# A nanobody at the surface of ribosomal protein bL17

The starting design is a 126-residue nanobody that sits across a patch of helices and loops on large ribosomal subunit protein bL17.

Target sequence: MRHGKAGRKLNRNSSARVALARAQATALLREGRIQTTLTKAKELRPFVEQLITTAKGGDLHSRRLVAQDIHDKDVVRKVMDEVAPKYAERPGGYTRILRVGTRRGDGVTMALIELV

Starting nanobody: QVQLQESGGGLVQPGSSLRLSCAASGFIFDDYAMHWVRQAPGKGPEWVSIITMSGGGTNYATSVKGRFSISRDNPSKTLYLQMNSLRPEDSAVYYCARLGPGAGRGGYGNLGNFYRGQGTQVTVSS

Folding the sequences together gives this model.
């Protein structure tokens, strides 16, 4: 999603959502699993799964597309060399989400999202 | 234009080893992951293996994992498949392959267009 000029064009929250999605995707791809809220995990899943699908192209063009969202060069390398080939025979469904309880203080459902 | 030429196939006994080679030209070999695909008589194409652009990542179809090893030499623009512990069910024409645009993103086994050569026949007699 791109931010524009309605002010932005576009909804101002969309820049923050993209930045969050990029940061969370980077962490998930680096670590293999992250803990976040259930809502954030569900939003992250399609974003990170599209990145993995793009990386399965396996060429320099695909690497450059992944690098548009994953700014850490070591994580881009890991995605192209380790993550994408791991899912060679799998057409999708590279992640799973597990509920892991509620956060103290506000009661929000917490979840683990992980590469399968 | 993309050109891939496979070699190294032959007739061998079960348990034998073979090493396949593939000479690539007509594209920047270093910029692409490379694959092996095979096709047995009367069957559709079966994806066998991938190696990433750098050679740092590999994966294999479940049916060959642990027995086959893919490698590449980017300076010589050559792809290899070392096949050990060959079984009669490994008999097929083996193709060196590169994905075309959009291919492989749903999985490599049954999808997409591969650029591939004429293939090299591997026959494992029982």
């Amino acid at each position: 999603m791109r931010h524009g000029k309605a002010g932005r064009k576009l909804n101002r929250n969309s820049s923050a959502r993209v930045a969050l999605a990029r940061a969370q995707a980077t962490a998930l791809l680096r670590e293999g699993r992250i803990q976040t809220t259930l809502t954030k995990a569900k939003e992250l899943r399609p974003f990170v799964e599209q990145l993995i699908t793009t990386a399965k192209g396996g060429d320099l063009h695909s690497r450059r597309l992944v690098a548009q969202d994953i700014h850490d060069k070591d994580v881009v390398r890991k995605v192209m060399d380790e993550v994408a080939p791991k899912y060679a025979e799998r057409p999708g469904g590279y992640t799973r989400i597990l509920r892991v309880g509620t956060r103290r203080g506000d009661g929000v459902t917490m979840a683990l999202i992980e590469l399968v | 234009q993309v050109q891939l030429q496979e070699s190294g196939g032959g007739l061998v006994q079960p348990g034998s080893s073979l090493r396949l080679s593939c000479a690539a030209s007509g594209f920047i070999f270093d910029d692409y992951a490379m694959h092996w695909v095979r096709q047995a008589p009367g069957k559709g194409p079966e994806w066998v293996s991938i190696i990433t652009m750098s050679g740092g990542g590999t994966n294999y179809a479940t049916s060959v994992k642990g027995r086959f090893s893919i490698s590449r030499d980017n300076p010589s623009k050559t792809l290899y498949l070392q096949m050990n512990s060959l079984r009669p069910e490994d008999s097929a024409v083996y193709y060196c392959a590169r994905l075309g645009p959009g291919a492989g993103r749903g999985g490599y086994g049954n999808l997409g267009n591969f650029y591939r050569g004429q293939g090299t026949q591997v026959t494992v007699s029982s």

All structures and binding outcomes here are computational estimates, and none has been measured. Residues are numbered sequentially along each chain, not by an antibody scheme.

All three of the binder's variable loops (CDRs) take part. In CDR1, D31 and A33 form backbone-to-backbone hydrogen bonds with target L60 and G58, while Y32 rests on target D59. In CDR2, T52 and S54 hydrogen-bond to target D81, M53 lies against target G58, D59, L60 and R63, and N59 bonds to the backbone of target P85 and K86.

In CDR3, L99 meets target G57, R105 meets target T53, and Y108 lies against target K56 and A88, hydrogen-bonding to the backbone of each. From the framework, W47 reaches target A88 and E89. This design is the current lead until a candidate improves on it.

## The binder around the target's G57–R63 stretch

The first candidate combines G57D/L99V, and predicted binding is much weaker. The nanobody adopts a different pose, in which binder V99 meets target R33, I34 and Q35, whereas L99 sat on target G57. Binder G57 grazed target D81, but the aspartate replacing it finds no lasting partner. A shorter side chain at 99 or an acid near target D81 could each unsettle the original pose, and this pair cannot separate them.

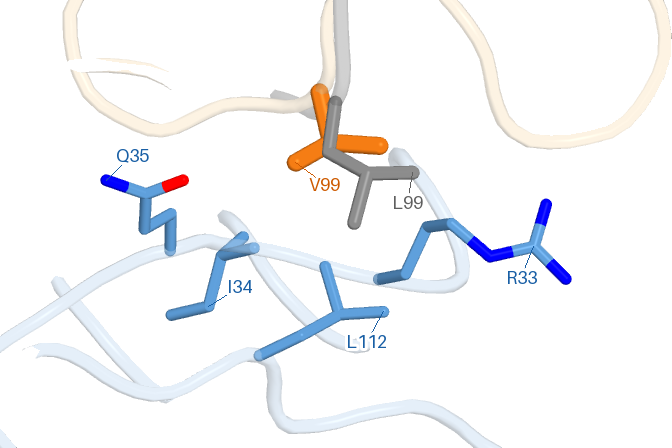
L99V with the old binder laid onto the new pose, showing the old side chain in gray, the new one in orange, and target R33, I34, Q35 and L112 in blue. These views use one predicted model apiece and draw its polar contacts as dashes; the text counts only contacts that most of the models share.

D31M/M53L is predicted to weaken binding. Binder M31 keeps the contacts that D31 made with target L60, including a backbone hydrogen bond that needs no particular side chain. Binder L53, however, retains only target L60 and gives up G58, D59 and R63. Branched leucine probably cannot follow this surface as flexible methionine does, though a cost from D31M is also possible.

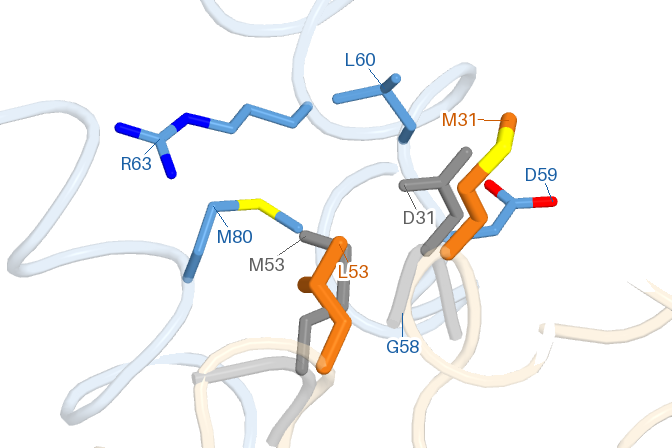
D31M/M53L beside target G58, D59, L60, R63 and M80.

## CDR3 between target K56 and A88

With Y108K, the predicted effect is strongly negative. The binder's tyrosine bridged target K56 and A88, and with lysine in its place the nanobody cannot be positioned reliably. Lysine lacks the flat aromatic surface and brings a positive charge toward target K56, either of which could matter.

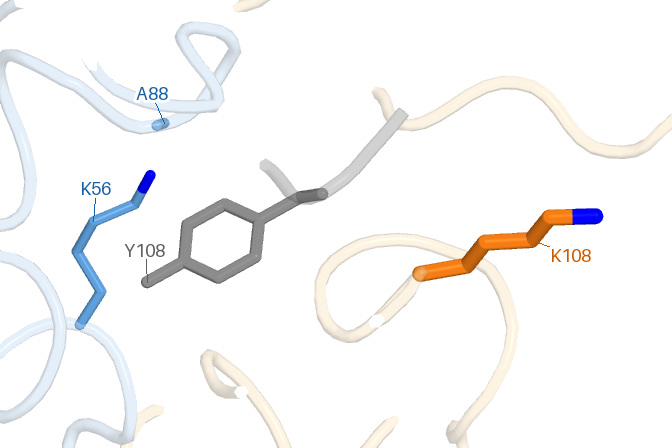
Y108K laid onto the earlier design's pose, with target K56 and A88.

Y108R is predicted to be highly damaging. Again the tyrosine's contacts give way to an uncertain binding arrangement. Arginine has a planar end and can donate hydrogen bonds, but these features apparently do not replace the shape of an uncharged aromatic ring.

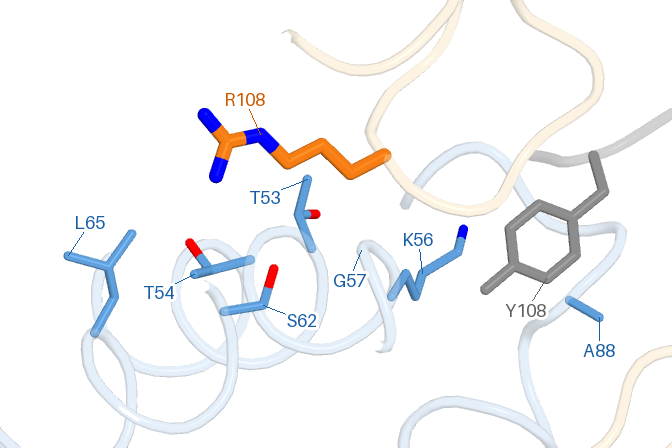
Y108R laid onto the earlier design's pose, among target residues including T53, K56, G57 and A88.

## CDR2 and CDR1 at the target's aspartates

For T52S/G57S, predicted binding falls sharply. Binder T52 both touched and hydrogen-bonded to target D81, with binder G57 at the fringe of the same residue, but the candidate has no dependable pose. Serine keeps threonine's hydroxyl and loses its methyl group, while at 57 it restricts a backbone that glycine left flexible. Either small change might disturb CDR2.

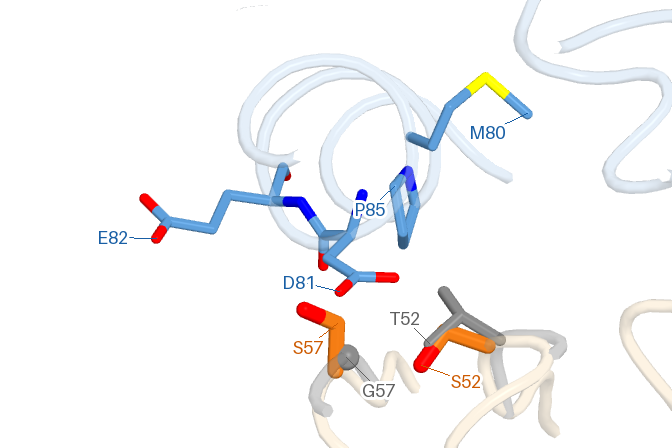
T52S/G57S laid onto the earlier design's pose, with target M80, D81, E82 and P85.

I28T/Y32H is predicted to strengthen binding, and this candidate becomes the current lead. Binder H32 rests on target D59 just as the tyrosine did, and position 28 has no persistent target partner before or after. Elsewhere, binder M53 loses its contact with target G58. A smaller polar ring may suit the acidic D59, but the contacts do not explain the gain, and neither mutation can take the credit alone.

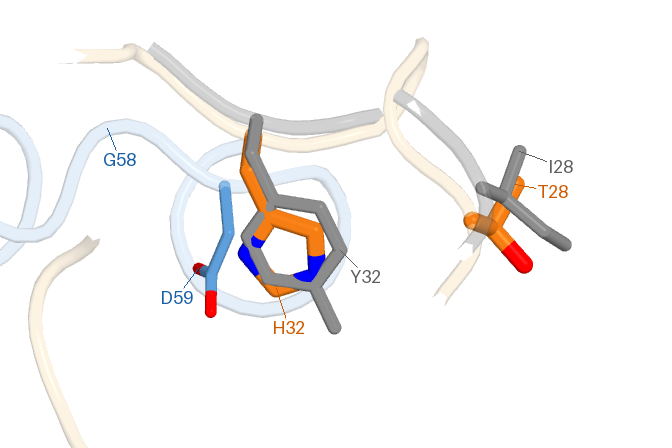
I28T/Y32H with target G58 and D59.

## Glycines along the CDR2 and CDR3 margins

Made on this new lead, G57R/R105K has a large negative predicted effect. Binder G57 lay just within reach of target D81 and binder R105 leaned on target T53, but the candidate cannot be placed with confidence. An arginine near an aspartate looks attractive, yet a salt bridge needs room and suitable geometry. The bulk at 57, the change at 105, or both may be responsible.

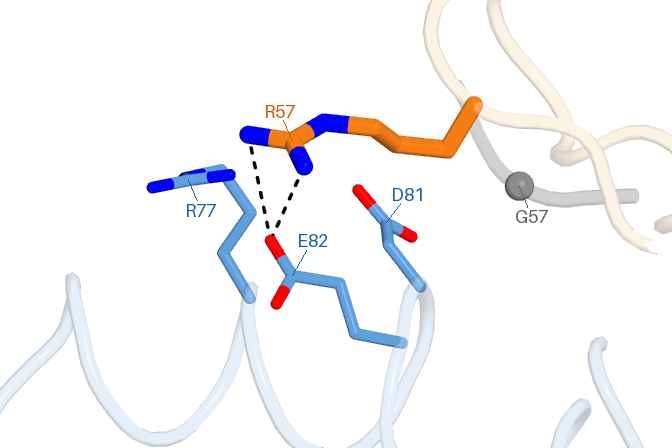
G57R with target R77, D81 and E82.

G106M is predicted to be tolerated, with essentially no change, and is not carried forward. Binder G106 only brushed target P91, and methionine makes no sustained contact. A larger hydrophobic side chain presumably adds little without a surface to lie against.

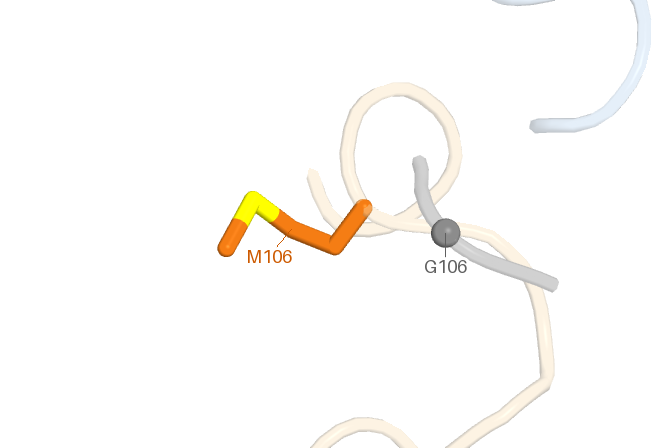
G106M with the old binder laid onto the new pose and no target residue near enough to draw.

On its own, G57D makes predicted binding far weaker. The binder glycine's light touch on target D81 is replaced by an unreliable pose, so this mutation needs no help from L99V to do harm. Repulsion from D81 is plausible. However, candidates carrying serine or arginine here also fare badly, albeit with other mutations, so a need for glycine's size or flexibility would fit the whole set better.

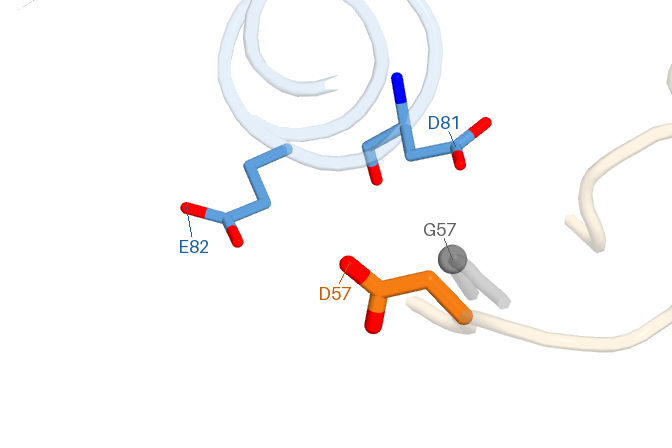
G57D with target D81 and E82.

T52Y/G104Y is predicted to weaken binding greatly. In the current lead, binder T52 bonds to target D81 and touches P85, while binder G104 skims target K56. With both tyrosines present, no trustworthy pose emerges. A large ring may not fit where threonine did, although crowding at 104 could also contribute.

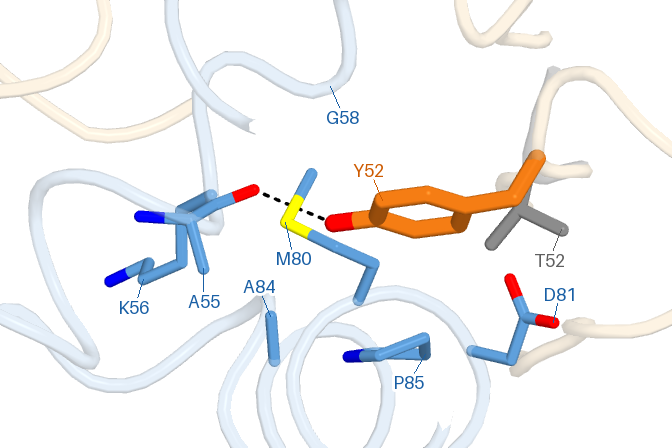
T52Y among target residues including K56, M80, D81 and P85.

## Contacts with target L60, D81 and K56

The predicted effect of D31F/Y108R is strongly negative. Binder F31 preserves the backbone bond and contact with target L60. Binder R108 loses the tyrosine's hold on target K56 and A88 and only grazes P91. Binder R105 also leaves target T53, and a new contact between binder I50 and target P85 does not compensate. Given its earlier result alone, Y108R is the likely cause.

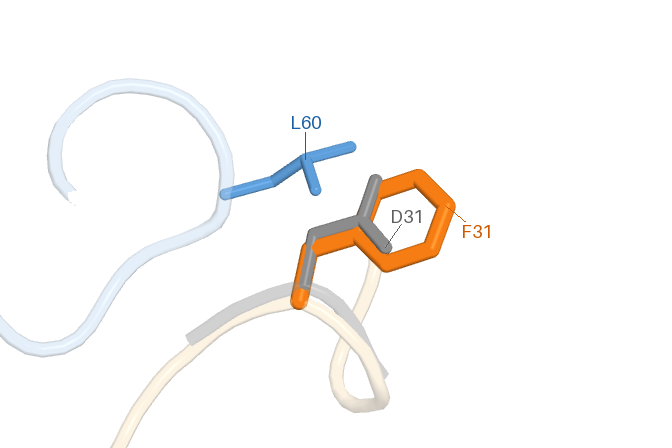
D31F beside target L60.

S54F/Y108R also gives much weaker predicted binding. Phenylalanine has no hydroxyl, so binder position 54 trades its hydrogen bond to target D81 for glancing contact with target R63 and D81. Binder R108 merely brushes target E89 instead of engaging K56 and A88, and binder R105 again loses target T53. With Y108R present, the separate cost of S54F remains unknown.

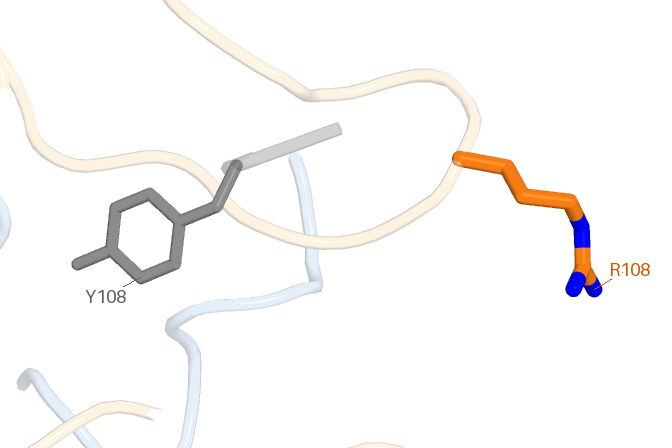
Y108R with the old binder laid onto the new pose and no target residue within drawing distance.

## The rim of the interface

G56K is predicted to be advantageous and joins I28T/Y32H in the current lead. Binder K56, like the glycine before it, makes only marginal contact with target D81. A positive charge near this acidic residue may provide some longer-range attraction, but no salt bridge appears, and the contacts alone do not account for the improvement.

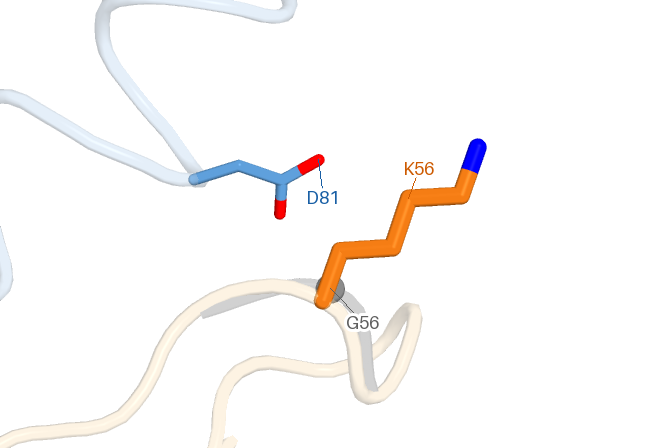
Binder mutation G56K with target D81.

G109N leaves predicted binding about the same, so the current lead keeps its glycine. Neither residue at binder position 109 engages the target consistently. The added amide apparently has no partner there, even though it sits next to binder Y108.

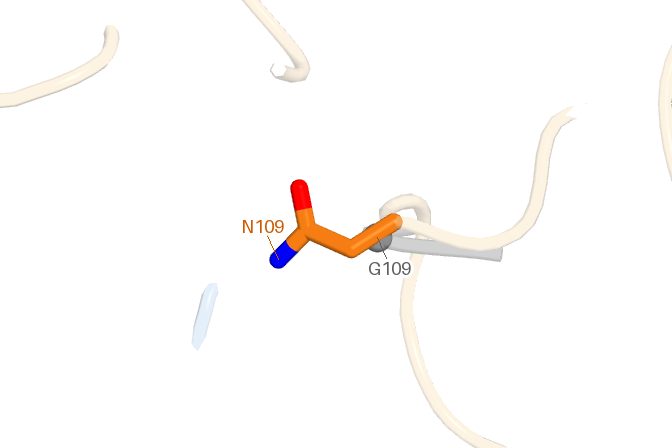
G109N, with no target residue close enough to be shown.

## CDR2 between target L60 and P85

Predicted binding is weaker with M53T. Binder M53 spanned target D59, L60 and R63, whereas threonine only just reaches target G58. This single mutation supports the earlier reading of M53L: shorter, branched side chains seem unable to cover the patch.

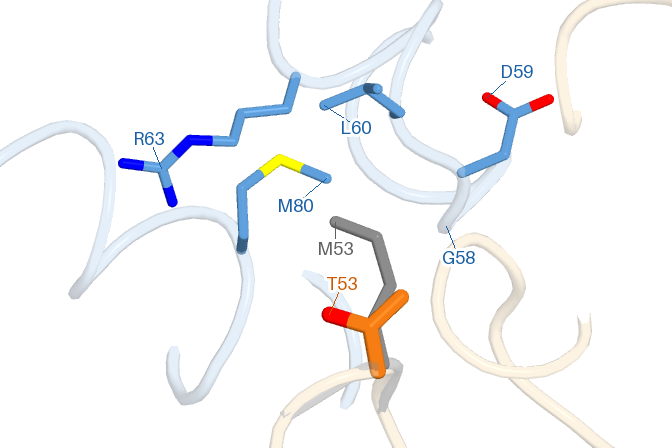
M53T with target G58, D59, L60, R63 and M80.

T52N is predicted to be severely damaging. Binder N52 still hydrogen-bonds to target D81 and gains a bond to the backbone of target M80, but it loses threonine's close fit against D81 and P85. That fit appears to matter more than the extra hydrogen bond, perhaps because a buried amide must first give up its bonds to water.

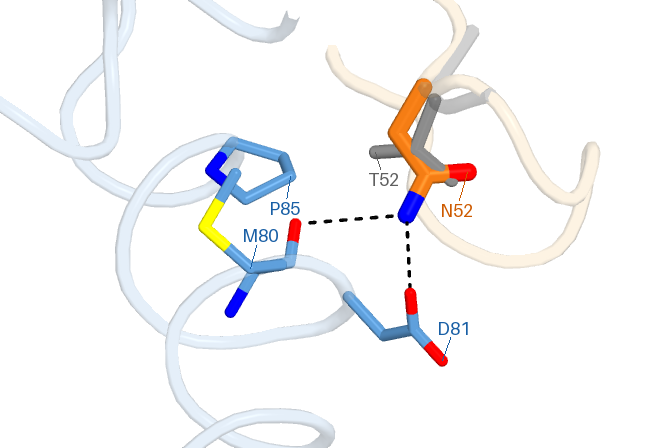
T52N with target M80, D81 and P85.

With M53R/Y108E, predicted binding is far weaker. Binder R53 lies along target G58, D59 and L60, but brings its positive charge close to target R63, which methionine contacted without repulsion. Binder E108 loses the bond to the backbone of target K56 and only skims the target from A88 to P91. Binder I50 gains contacts with target P85 and A88 without rescuing the candidate. Both mutations plausibly contribute.

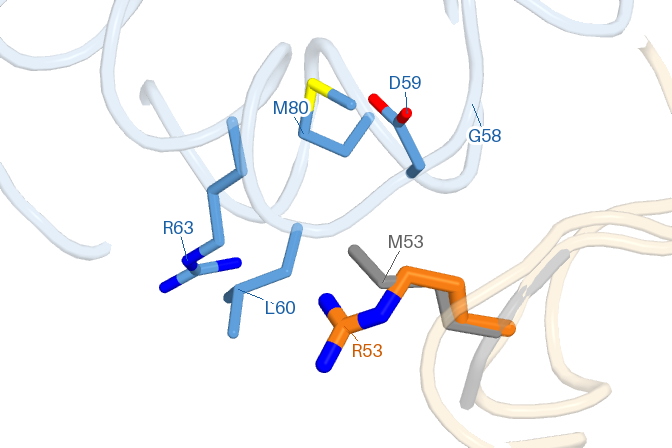
M53R with target G58, D59, L60, R63 and M80.

## The whole interface

The best design overall carries I28T/Y32H/G56K. Its predicted binding is much stronger than that of the starting design, and its interface is modelled with confidence.

Final nanobody: QVQLQESGGGLVQPGSSLRLSCAASGFTFDDHAMHWVRQAPGKGPEWVSIITMSGKGTNYATSVKGRFSISRDNPSKTLYLQMNSLRPEDSAVYYCARLGPGAGRGGYGNLGNFYRGQGTQVTVSS

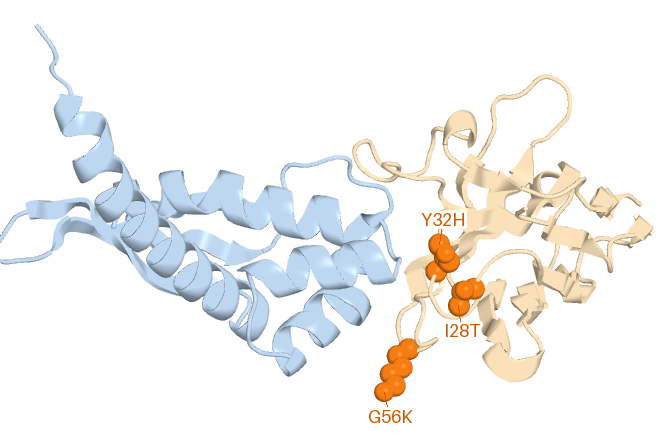
The final complex, with the target in pale blue, the binder in pale orange and the side chains of I28T/Y32H/G56K as orange spheres.

The predictions favor a binder that preserves its central contacts. Binder position 108 does best with tyrosine, whose ring meets target A88 and which bonds to the backbone of target K56. Position 52 suits threonine, combining a hydrogen bond to target D81 with a compact fit against P85. Position 53 suits a long, flexible, uncharged methionine across target D59, L60 and R63. Binder position 57 is best left as glycine, despite making little contact.

Around these sit the backbone bonds of binder D31 and A33, the hydrogen bonds of S54 and N59, and the contacts of W47, L99 and R105, although no candidate isolates their contributions. The predicted gains come with little change in contacts: threonine and histidine together at binder positions 28 and 32, and lysine at 56 near target D81.

The predictions argue against charged residues at binder position 108, larger side chains at 52, shorter branched ones at 53, and replacing the glycine at 57. The side chains tried at 106 and 109 find no target partner and bring no predicted benefit.